# Mutations in a nanobody designed against a gammaproteobacterial thioredoxin family protein

Target thioredoxin family protein: MRIVEHLGQIEQTITEHRIVLLYVQAPNCGVCRVFLERVQGMEADFDDVQFIQANIADVPNIAGRFHVLTAPAVLVFLSGKEIYRGARYLKLDEIKEVLQDCQGV

Starting nanobody: QVQLVESGGGSVQAGGSLRLSCAASGNTDRIVIMGWFRQAPGKEREGVAALLTVVNAPYYADSVKGRFTVSLDNAKNTVYLQMNSLKPEDTALYYCAAGLQWPRRRMFRTSTYDYWGQGTQVTVSA

Co-folded model of the target and the binder:
Amino acid sequence: MRIVEHLGQIEQTITEHRIVLLYVQAPNCGVCRVFLERVQGMEADFDDVQFIQANIADVPNIAGRFHVLTAPAVLVFLSGKEIYRGARYLKLDEIKEVLQDCQGV
Amino acid sequence: QVQLVESGGGSVQAGGSLRLSCAASGNTDRIVIMGWFRQAPGKEREGVAALLTVVNAPYYADSVKGRFTVSLDNAKNTVYLQMNSLKPEDTALYYCAAGLQWPRRRMFRTSTYDYWGQGTQVTVSA
Repeated sequence: MRIVEHLGQIEQTITEHRIVLLYVQAPNCGVCRVFLERVQGMEADFDDVQFIQANIADVPNIAGRFHVLTAPAVLVFLSGKEIYRGARYLKLDEIKEVLQDCQGV
Repeated sequence: QVQLVESGGGSVQAGGSLRLSCAASGNTDRIVIMGWFRQAPGKEREGVAALLTVVNAPYYADSVKGRFTVSLDNAKNTVYLQMNSLKPEDTALYYCAAGLQWPRRRMFRTSTYDYWGQGTQVTVSA
């Protein structure tokens, strides 16, 4: 899963790719490692989805730009528009269903 | 906050046509889905048509397929329901609805929608 270190990289990815999954994590987040592994496990199943990850410690203005209040968070963008978000205890079957729906439209 | 205002309801003979409009205002950038519902006296509210706004993808209840068309004018933040070949059983109060969350294939569940209009009456006489 590609690591992004600047807000501009996130904005460019959302603009350039039809379907984007942004995984947002924070330092000292015990559940972030477990959920990151699970989200990374999806990546091979969705080759038309651009998966990116960012740490709030490295991209501190991400919380303000996307209104991310808790970590971990998953945001899904379709054609540049946020259409889904989940936070903290991520619902992996929900995320997978959303990605499948985006592929079918 | 999103505000929805329906218009275009009225009385028509069977076989006629009406076009309903739903103007959305306020914080509309986060709207993911727009829906049309209807409720006849003594019946539960039912979904009629829905539109995934980001990809302009329409969905229809079986009872209206081929007769009703949902569309969006992005410049006016207005969704339309063109109703053709109207039947007396189409008589109902019609509601516009807007949802901020991806519907997950539940386009016709009222719980999918966060905002509702006041409704506009459609009456189809034999």

The site comprised the target's strand residues L78 and K81 to R85, an acidic helix face bearing E94, E97, V98 and D101, and nearby loop residue V105. All mutations were in the nanobody, numbered sequentially along its chain. Structures and binding outcomes were computed, not measured.

## Trial 1: D29Q, R30E, W102F

In CDR1, D29 grazed target K81 and R30 formed a salt bridge with target E82. In CDR3, W102 packed against target L78, I83, V98 and D101, hydrogen-bonding to the last. The model suggested that these mutations left affinity far below the starting level. No reliable pose emerged, possibly because the new glutamate repelled E82.

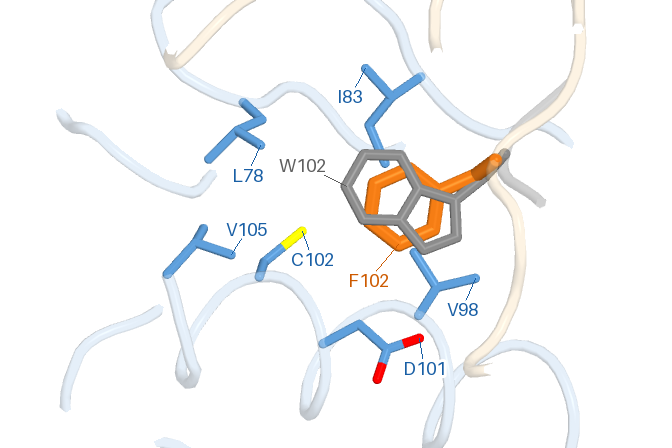
W102F near target L78, I83, V98 and D101, with old side chains gray, new ones orange and target residues blue. Dashes in these pictures mark polar contacts in a single prediction; the text counts only contacts that most of the models share.

## Trial 2: R30K, I31K, T53R

R30 paired with target E82, I31's backbone hydrogen-bonded to target K81, and T53 in CDR2 brushed that lysine. When binding was evaluated, the prediction was strongly unfavorable. The pose was uncertain; two added positive charges near K81 may have been repelled.

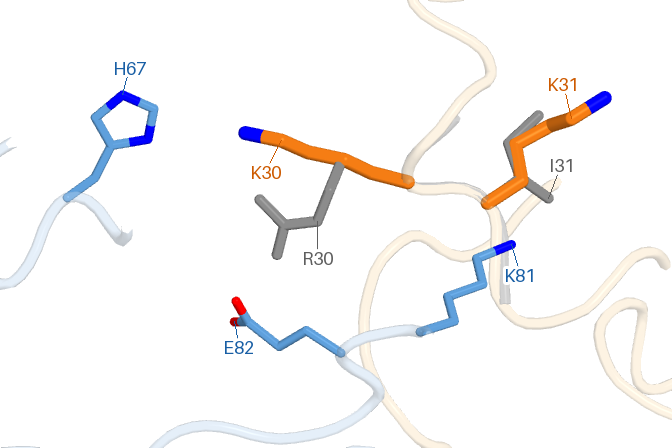
R30K and I31K, overlaid on the earlier pose, with target K81 and E82.

## Trial 3: V55H, W102N, R104H

V55 rested against target L78 and V105, W102 spanned strand and helix, and R104 formed salt bridges with target E94 and E97. Against the best design so far, predicted binding was far worse. No dependable pose remained, perhaps because hydrophobic bulk and positive charge were removed together.

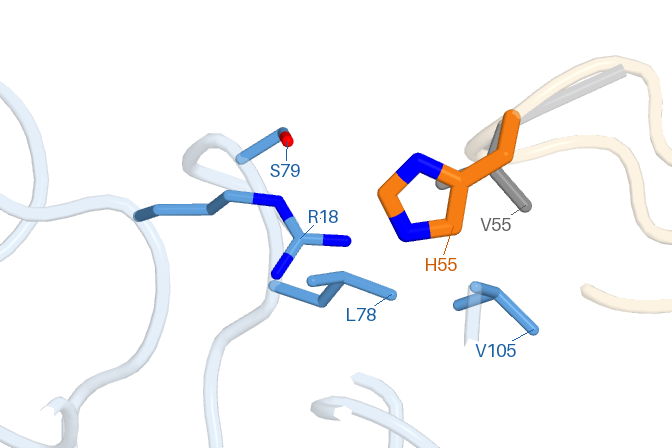
V55H, overlaid on the earlier pose, with target L78 and V105.

## Trial 4: I31E, V54E, W102V

I31 and V54 both contacted target K81, while V54 and W102 shared target L78. Modelled affinity fell sharply. The variant could not be placed reliably; glutamate probably suited the leucine poorly, and valine offered little of tryptophan's reach.

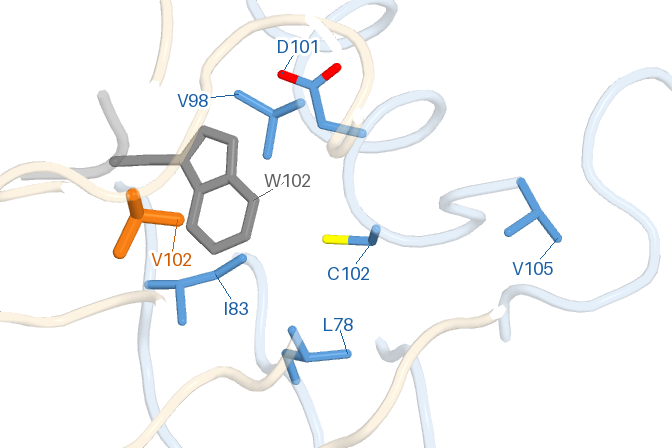
W102V near target L78, I83, V98 and D101.

## Trial 5: I31V, W102F, R105S

I31's backbone bonded to target K81, while W102 and R105 met target D101, the arginine through a salt bridge. The predicted effect on binding was unfavorable. The pose was unresolved, and although two polar links to D101 were removed, no single cause could be assigned.

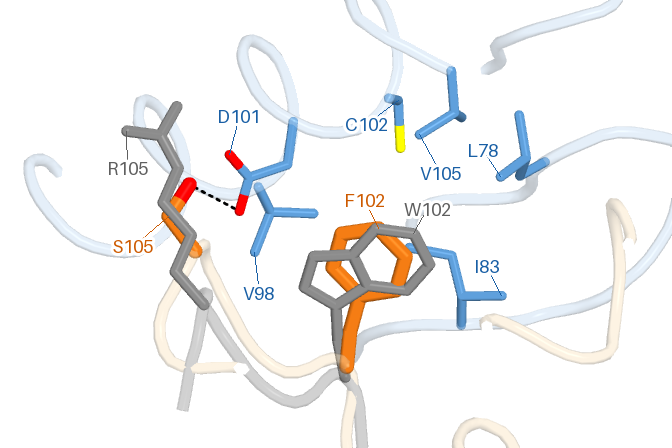
W102F and R105S near target I83, V98 and D101.

## Trial 6: D29Y, R30L, L52T

D29 and L52 lay at the fringe, by target K81 and V105 respectively, and R30 paired with target E82. The variant was predicted to bind worse than the best design so far. Leucine could not keep that salt bridge, but without a trustworthy pose the reason remained unclear.

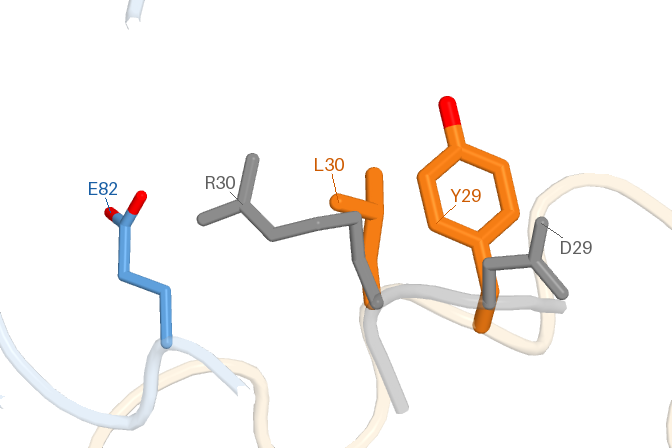
R30L and D29Y with target E82.

## Trial 7: I31L, L52N, Y59R

I31 held target K81 through its backbone, and CDR2's L52 and Y59 skimmed target V105. The model suggested much lower affinity. No convincing pose appeared; polar replacements may have disturbed CDR2 beside a hydrophobic patch.

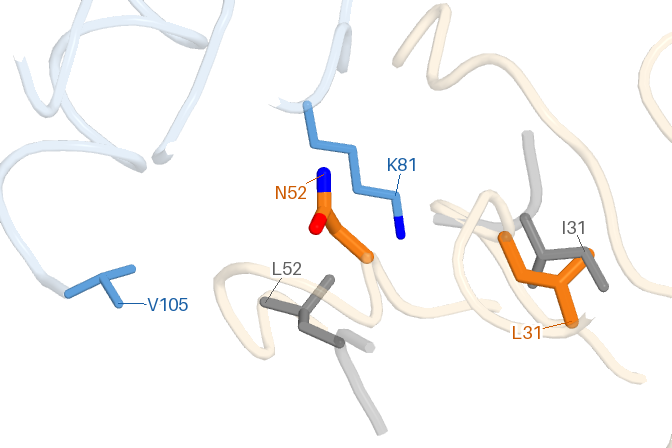
I31L and L52N with target K81 and V105.

## Trial 8: P103I, R105S, M107V

Within CDR3, P103 and M107 made no persistent target contact, while R105 formed a salt bridge with target D101. The predicted effect on binding was strongly favorable, and this became the best design so far, carrying all three mutations forward.

I103 packed against target Y84, E94 and E97, S105 hydrogen-bonded to E97, and V107 made no lasting contact. Nanobody Q101 gained packing on target Y84. W102 gave up target L78 and its hydrogen bond to D101, but reached target V105 and formed a backbone-to-backbone bond with I83. R104 left target E94. Replacing the rigid proline may have let the loop settle against the strand, although no mutation was tested alone.

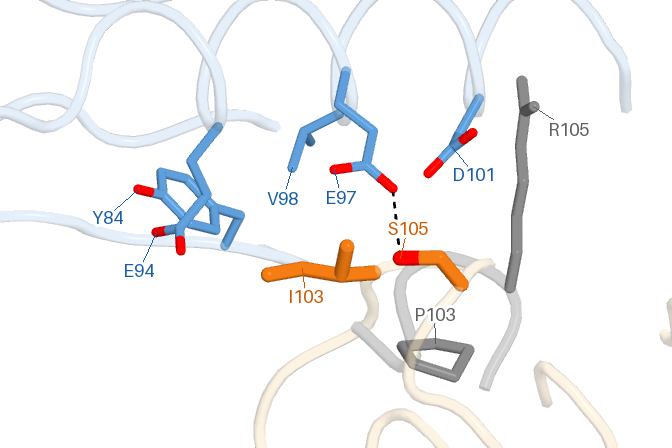
P103I and R105S with target Y84, E94, E97 and D101.

## Trial 9: R30Q, V32Q, I103K

R30 now lacked a stable contact, V32 packed against target I83, and I103 lay against target Y84, E94 and E97. Predicted binding was far worse than for the best design so far. Q32 hydrogen-bonded to I83's backbone and K103 formed a salt bridge with E97. However, packing on target Y84 and W102's backbone bond were lost, which probably outweighed those polar gains.

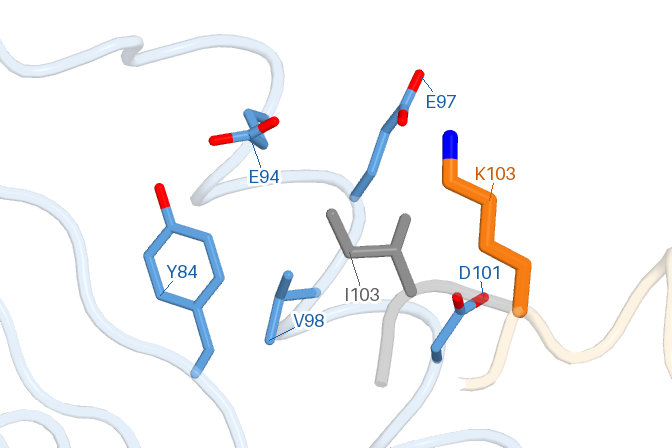
I103K with target Y84, E94 and E97.

## Trial 10: R30Y, L52R, I103M

R30 had no fixed partner, L52 bordered target L78, I83 and V105, and I103 bridged strand and helix. The model suggested far weaker affinity. The pose was indeterminate; arginine may have suited the hydrophobic patch poorly, and flexible methionine may have fitted less snugly than isoleucine.

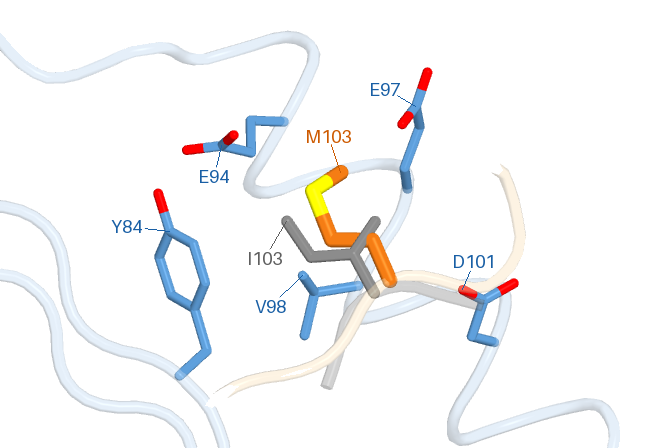
I103M with target Y84, E94 and E97.

## Trial 11: Y59W, Q101D, I103H

Y59 grazed target V105. Nanobody Q101 and I103 both packed against target Y84, and Q101 hydrogen-bonded to target R85's backbone. The computed verdict on binding was strongly unfavorable. No secure pose was found, possibly because both partners of Y84 changed together.

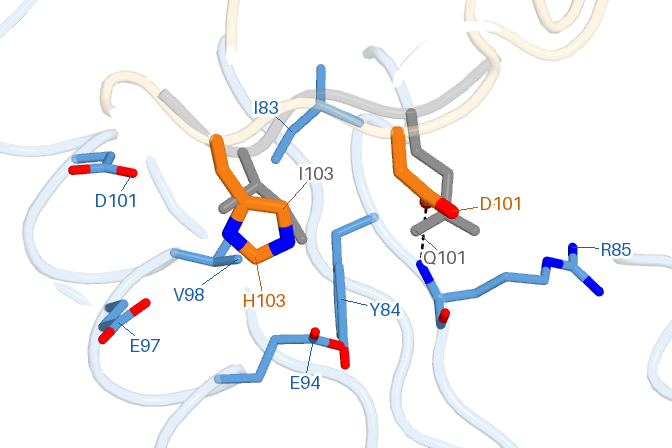
I103H and Q101D with target Y84, R85, E94 and E97.

## Trial 12: L52I, T53E, Q101D

L52 edged the target's hydrophobic patch, T53 brushed target K81, and Q101 engaged target Y84 and R85. Compared with the best design so far, modelled binding was much worse. I52 lost its light contacts, but E53 gained a salt bridge with K81 and the new aspartate kept glutamine's interactions. The contacts did not explain so large a decline.

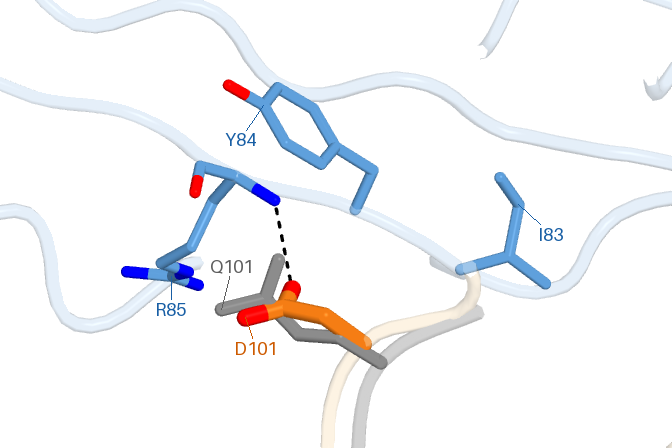
Q101D with target I83, Y84 and R85.

## Trial 13: L52Q, V54T, S105V

L52 bordered the target's hydrophobic patch, V54 packed against target L78 and K81, and S105 hydrogen-bonded to target E97. Predicted affinity dropped steeply. Q52 and T54 made only glancing contacts, and the new valine could not replace serine's hydrogen bond. Both the looser packing and the missing hydroxyl plausibly contributed.

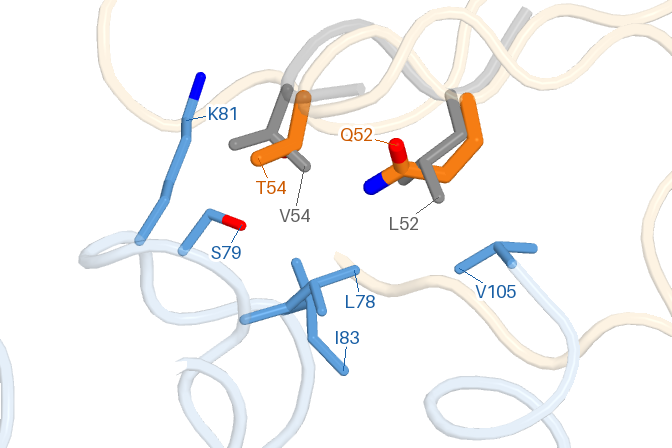
V54T and L52Q with target L78, K81 and I83.

## Trial 14: V55I, S105N, R106Y

V55 packed against target L78 and V105, S105 bonded to target E97, and R106 formed a salt bridge with target E94. The binding prediction was highly unfavorable. N105 kept the hydrogen bond, but I55 lost L78, Y106 scarcely reached E94, and I103 lost E97. Weaker attachment to both strand and helix was a likely cause.

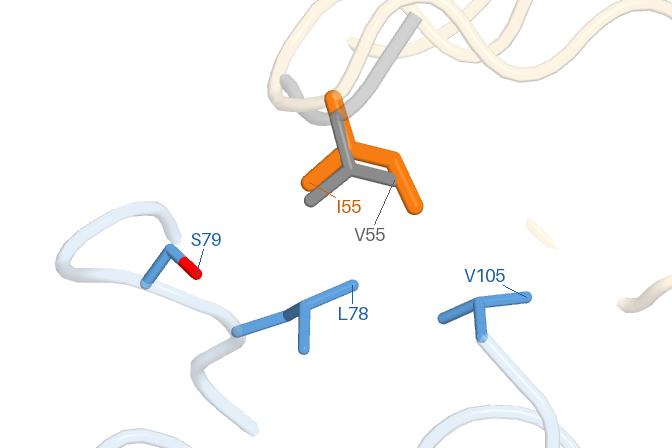
V55I with target L78, S79 and V105.

## Trial 15: D29I, V54T, S105Y

D29 grazed target K81, V54 lay against target L78 and K81, and S105 bonded to target E97. Predicted binding fell far short of the best design so far. The pose was unreliable; tyrosine may have been too bulky for serine's place, and threonine too polar beside L78.

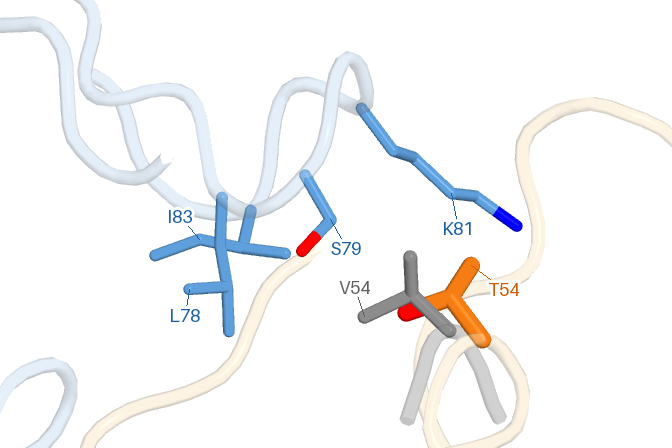
V54T, overlaid on the earlier pose, with target L78 and K81.

## Trial 16: Q101W, W102H, I103F

These consecutive CDR3 residues gripped target I83 to R85, with W102 also packing against target D101, C102 and V105. The model suggested greatly reduced affinity. No credible pose emerged, perhaps because two larger rings crowded target Y84.

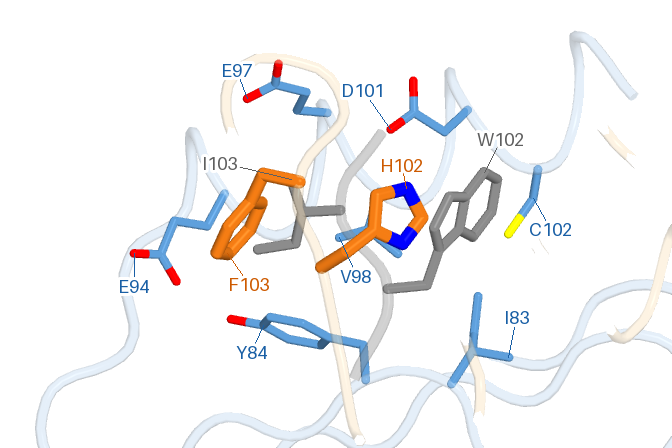
W102H and I103F with target I83, Y84, E97 and D101.

## Trial 17: R104K, S105G, R106I

Along the target helix, R104 packed against D101 and bonded to it through its own backbone, S105 bonded to E97, and R106 paired with E94. The predicted effect on binding was markedly unfavorable. K104 preserved arginine's contacts, but G105 and I106 lost their polar links and I103 lost E97, probably loosening the hold on the helix.

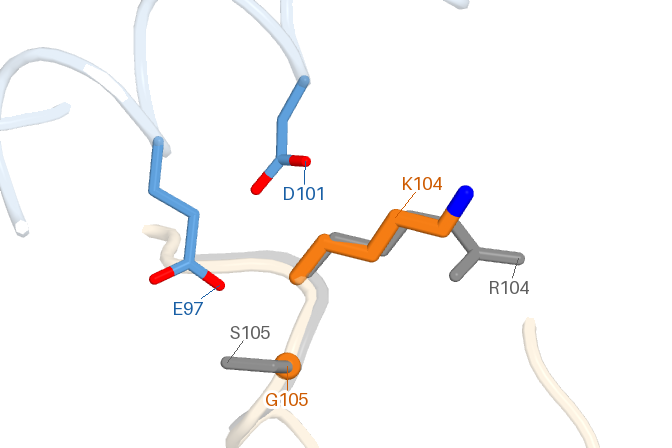
R104K and S105G with target E97 and D101.

## Trial 18: L52V, R104N, R106Y

L52 skirted the target's hydrophobic patch, R104 held target D101, and R106 paired with target E94. Relative to the best design so far, computed binding was far worse. N104 kept its contacts, but V52 withdrew, V54 lost target L78, and Y106 lacked the salt bridge. That loss recurred with every replacement of R106, suggesting that its charge mattered.

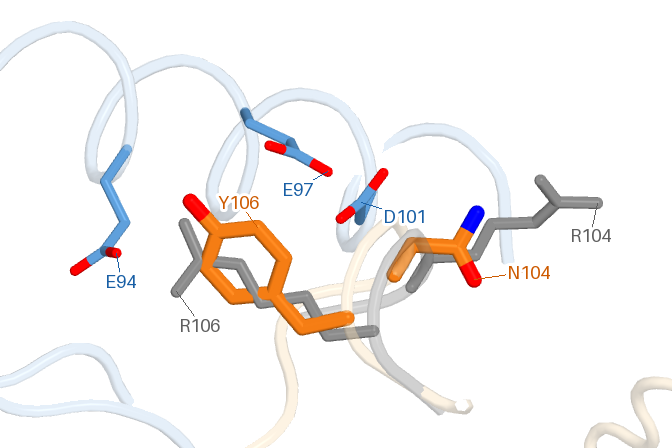
R104N and R106Y with target E94, E97 and D101.

## Trial 19: T28I, W102F, T110V

T28 in CDR1 and T110 in CDR3 had no lasting target contact. W102 bonded backbone-to-backbone with target I83 and packed against target D101, C102 and V105. The model suggested higher affinity, and all three mutations were kept.

F102 retained the backbone bond and the packing on D101 only, while I28 and V110 stayed off the interface, so contacts did not explain the gain. W102F had accompanied losses in trials 1 and 5, so its effect may have depended on the reshaped CDR3 or the accompanying mutations.

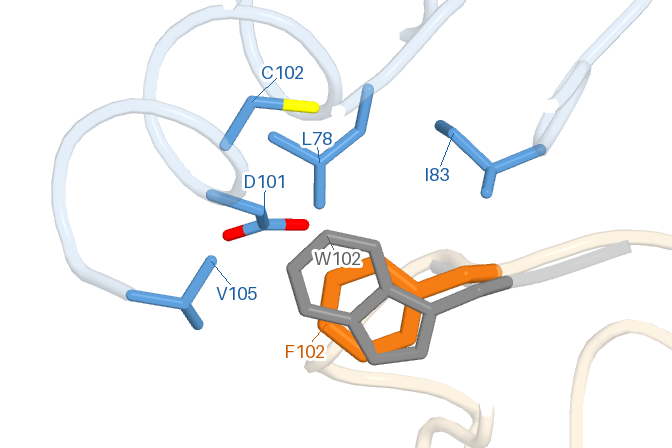
W102F with target I83, D101, C102 and V105.

## What the predictions favored at this target

The best design overall carried T28I, W102F, P103I, R105S, M107V and T110V. It had a confidently modelled interface and was predicted to bind far better than the starting nanobody.

Final nanobody: QVQLVESGGGSVQAGGSLRLSCAASGNIDRIVIMGWFRQAPGKEREGVAALLTVVNAPYYADSVKGRFTVSLDNAKNTVYLQMNSLKPEDTALYYCAAGLQFIRSRVFRVSTYDYWGQGTQVTVSA

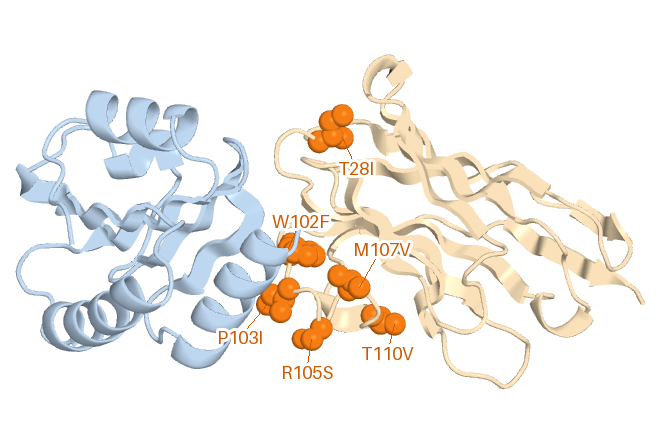
The final complex, with the target pale blue, the nanobody pale orange and mutated side chains as orange spheres.

The predictions favored a CDR3 spanning the target's strand and helix. This called for glutamine at nanobody position 101 against target Y84 and R85, an aromatic residue at 102 with its backbone bonded to target I83, and a branched hydrophobic residue at 103 against target Y84. Along the target helix, they favored a backbone bond from position 104 to D101, a small hydrogen-bond donor at 105 for E97, and arginine at 106 for E94. Nanobody V32, V54 and V55 supplied compact hydrophobic cover for target I83, L78 and V105, while I31's backbone held target K81.

Because mutations came in groups, individual preferences remained inferences. The predictions argued against polar or charged residues on the hydrophobic patch, crowding target Y84, removing the nanobody's R106, and trading close packing for a new salt bridge.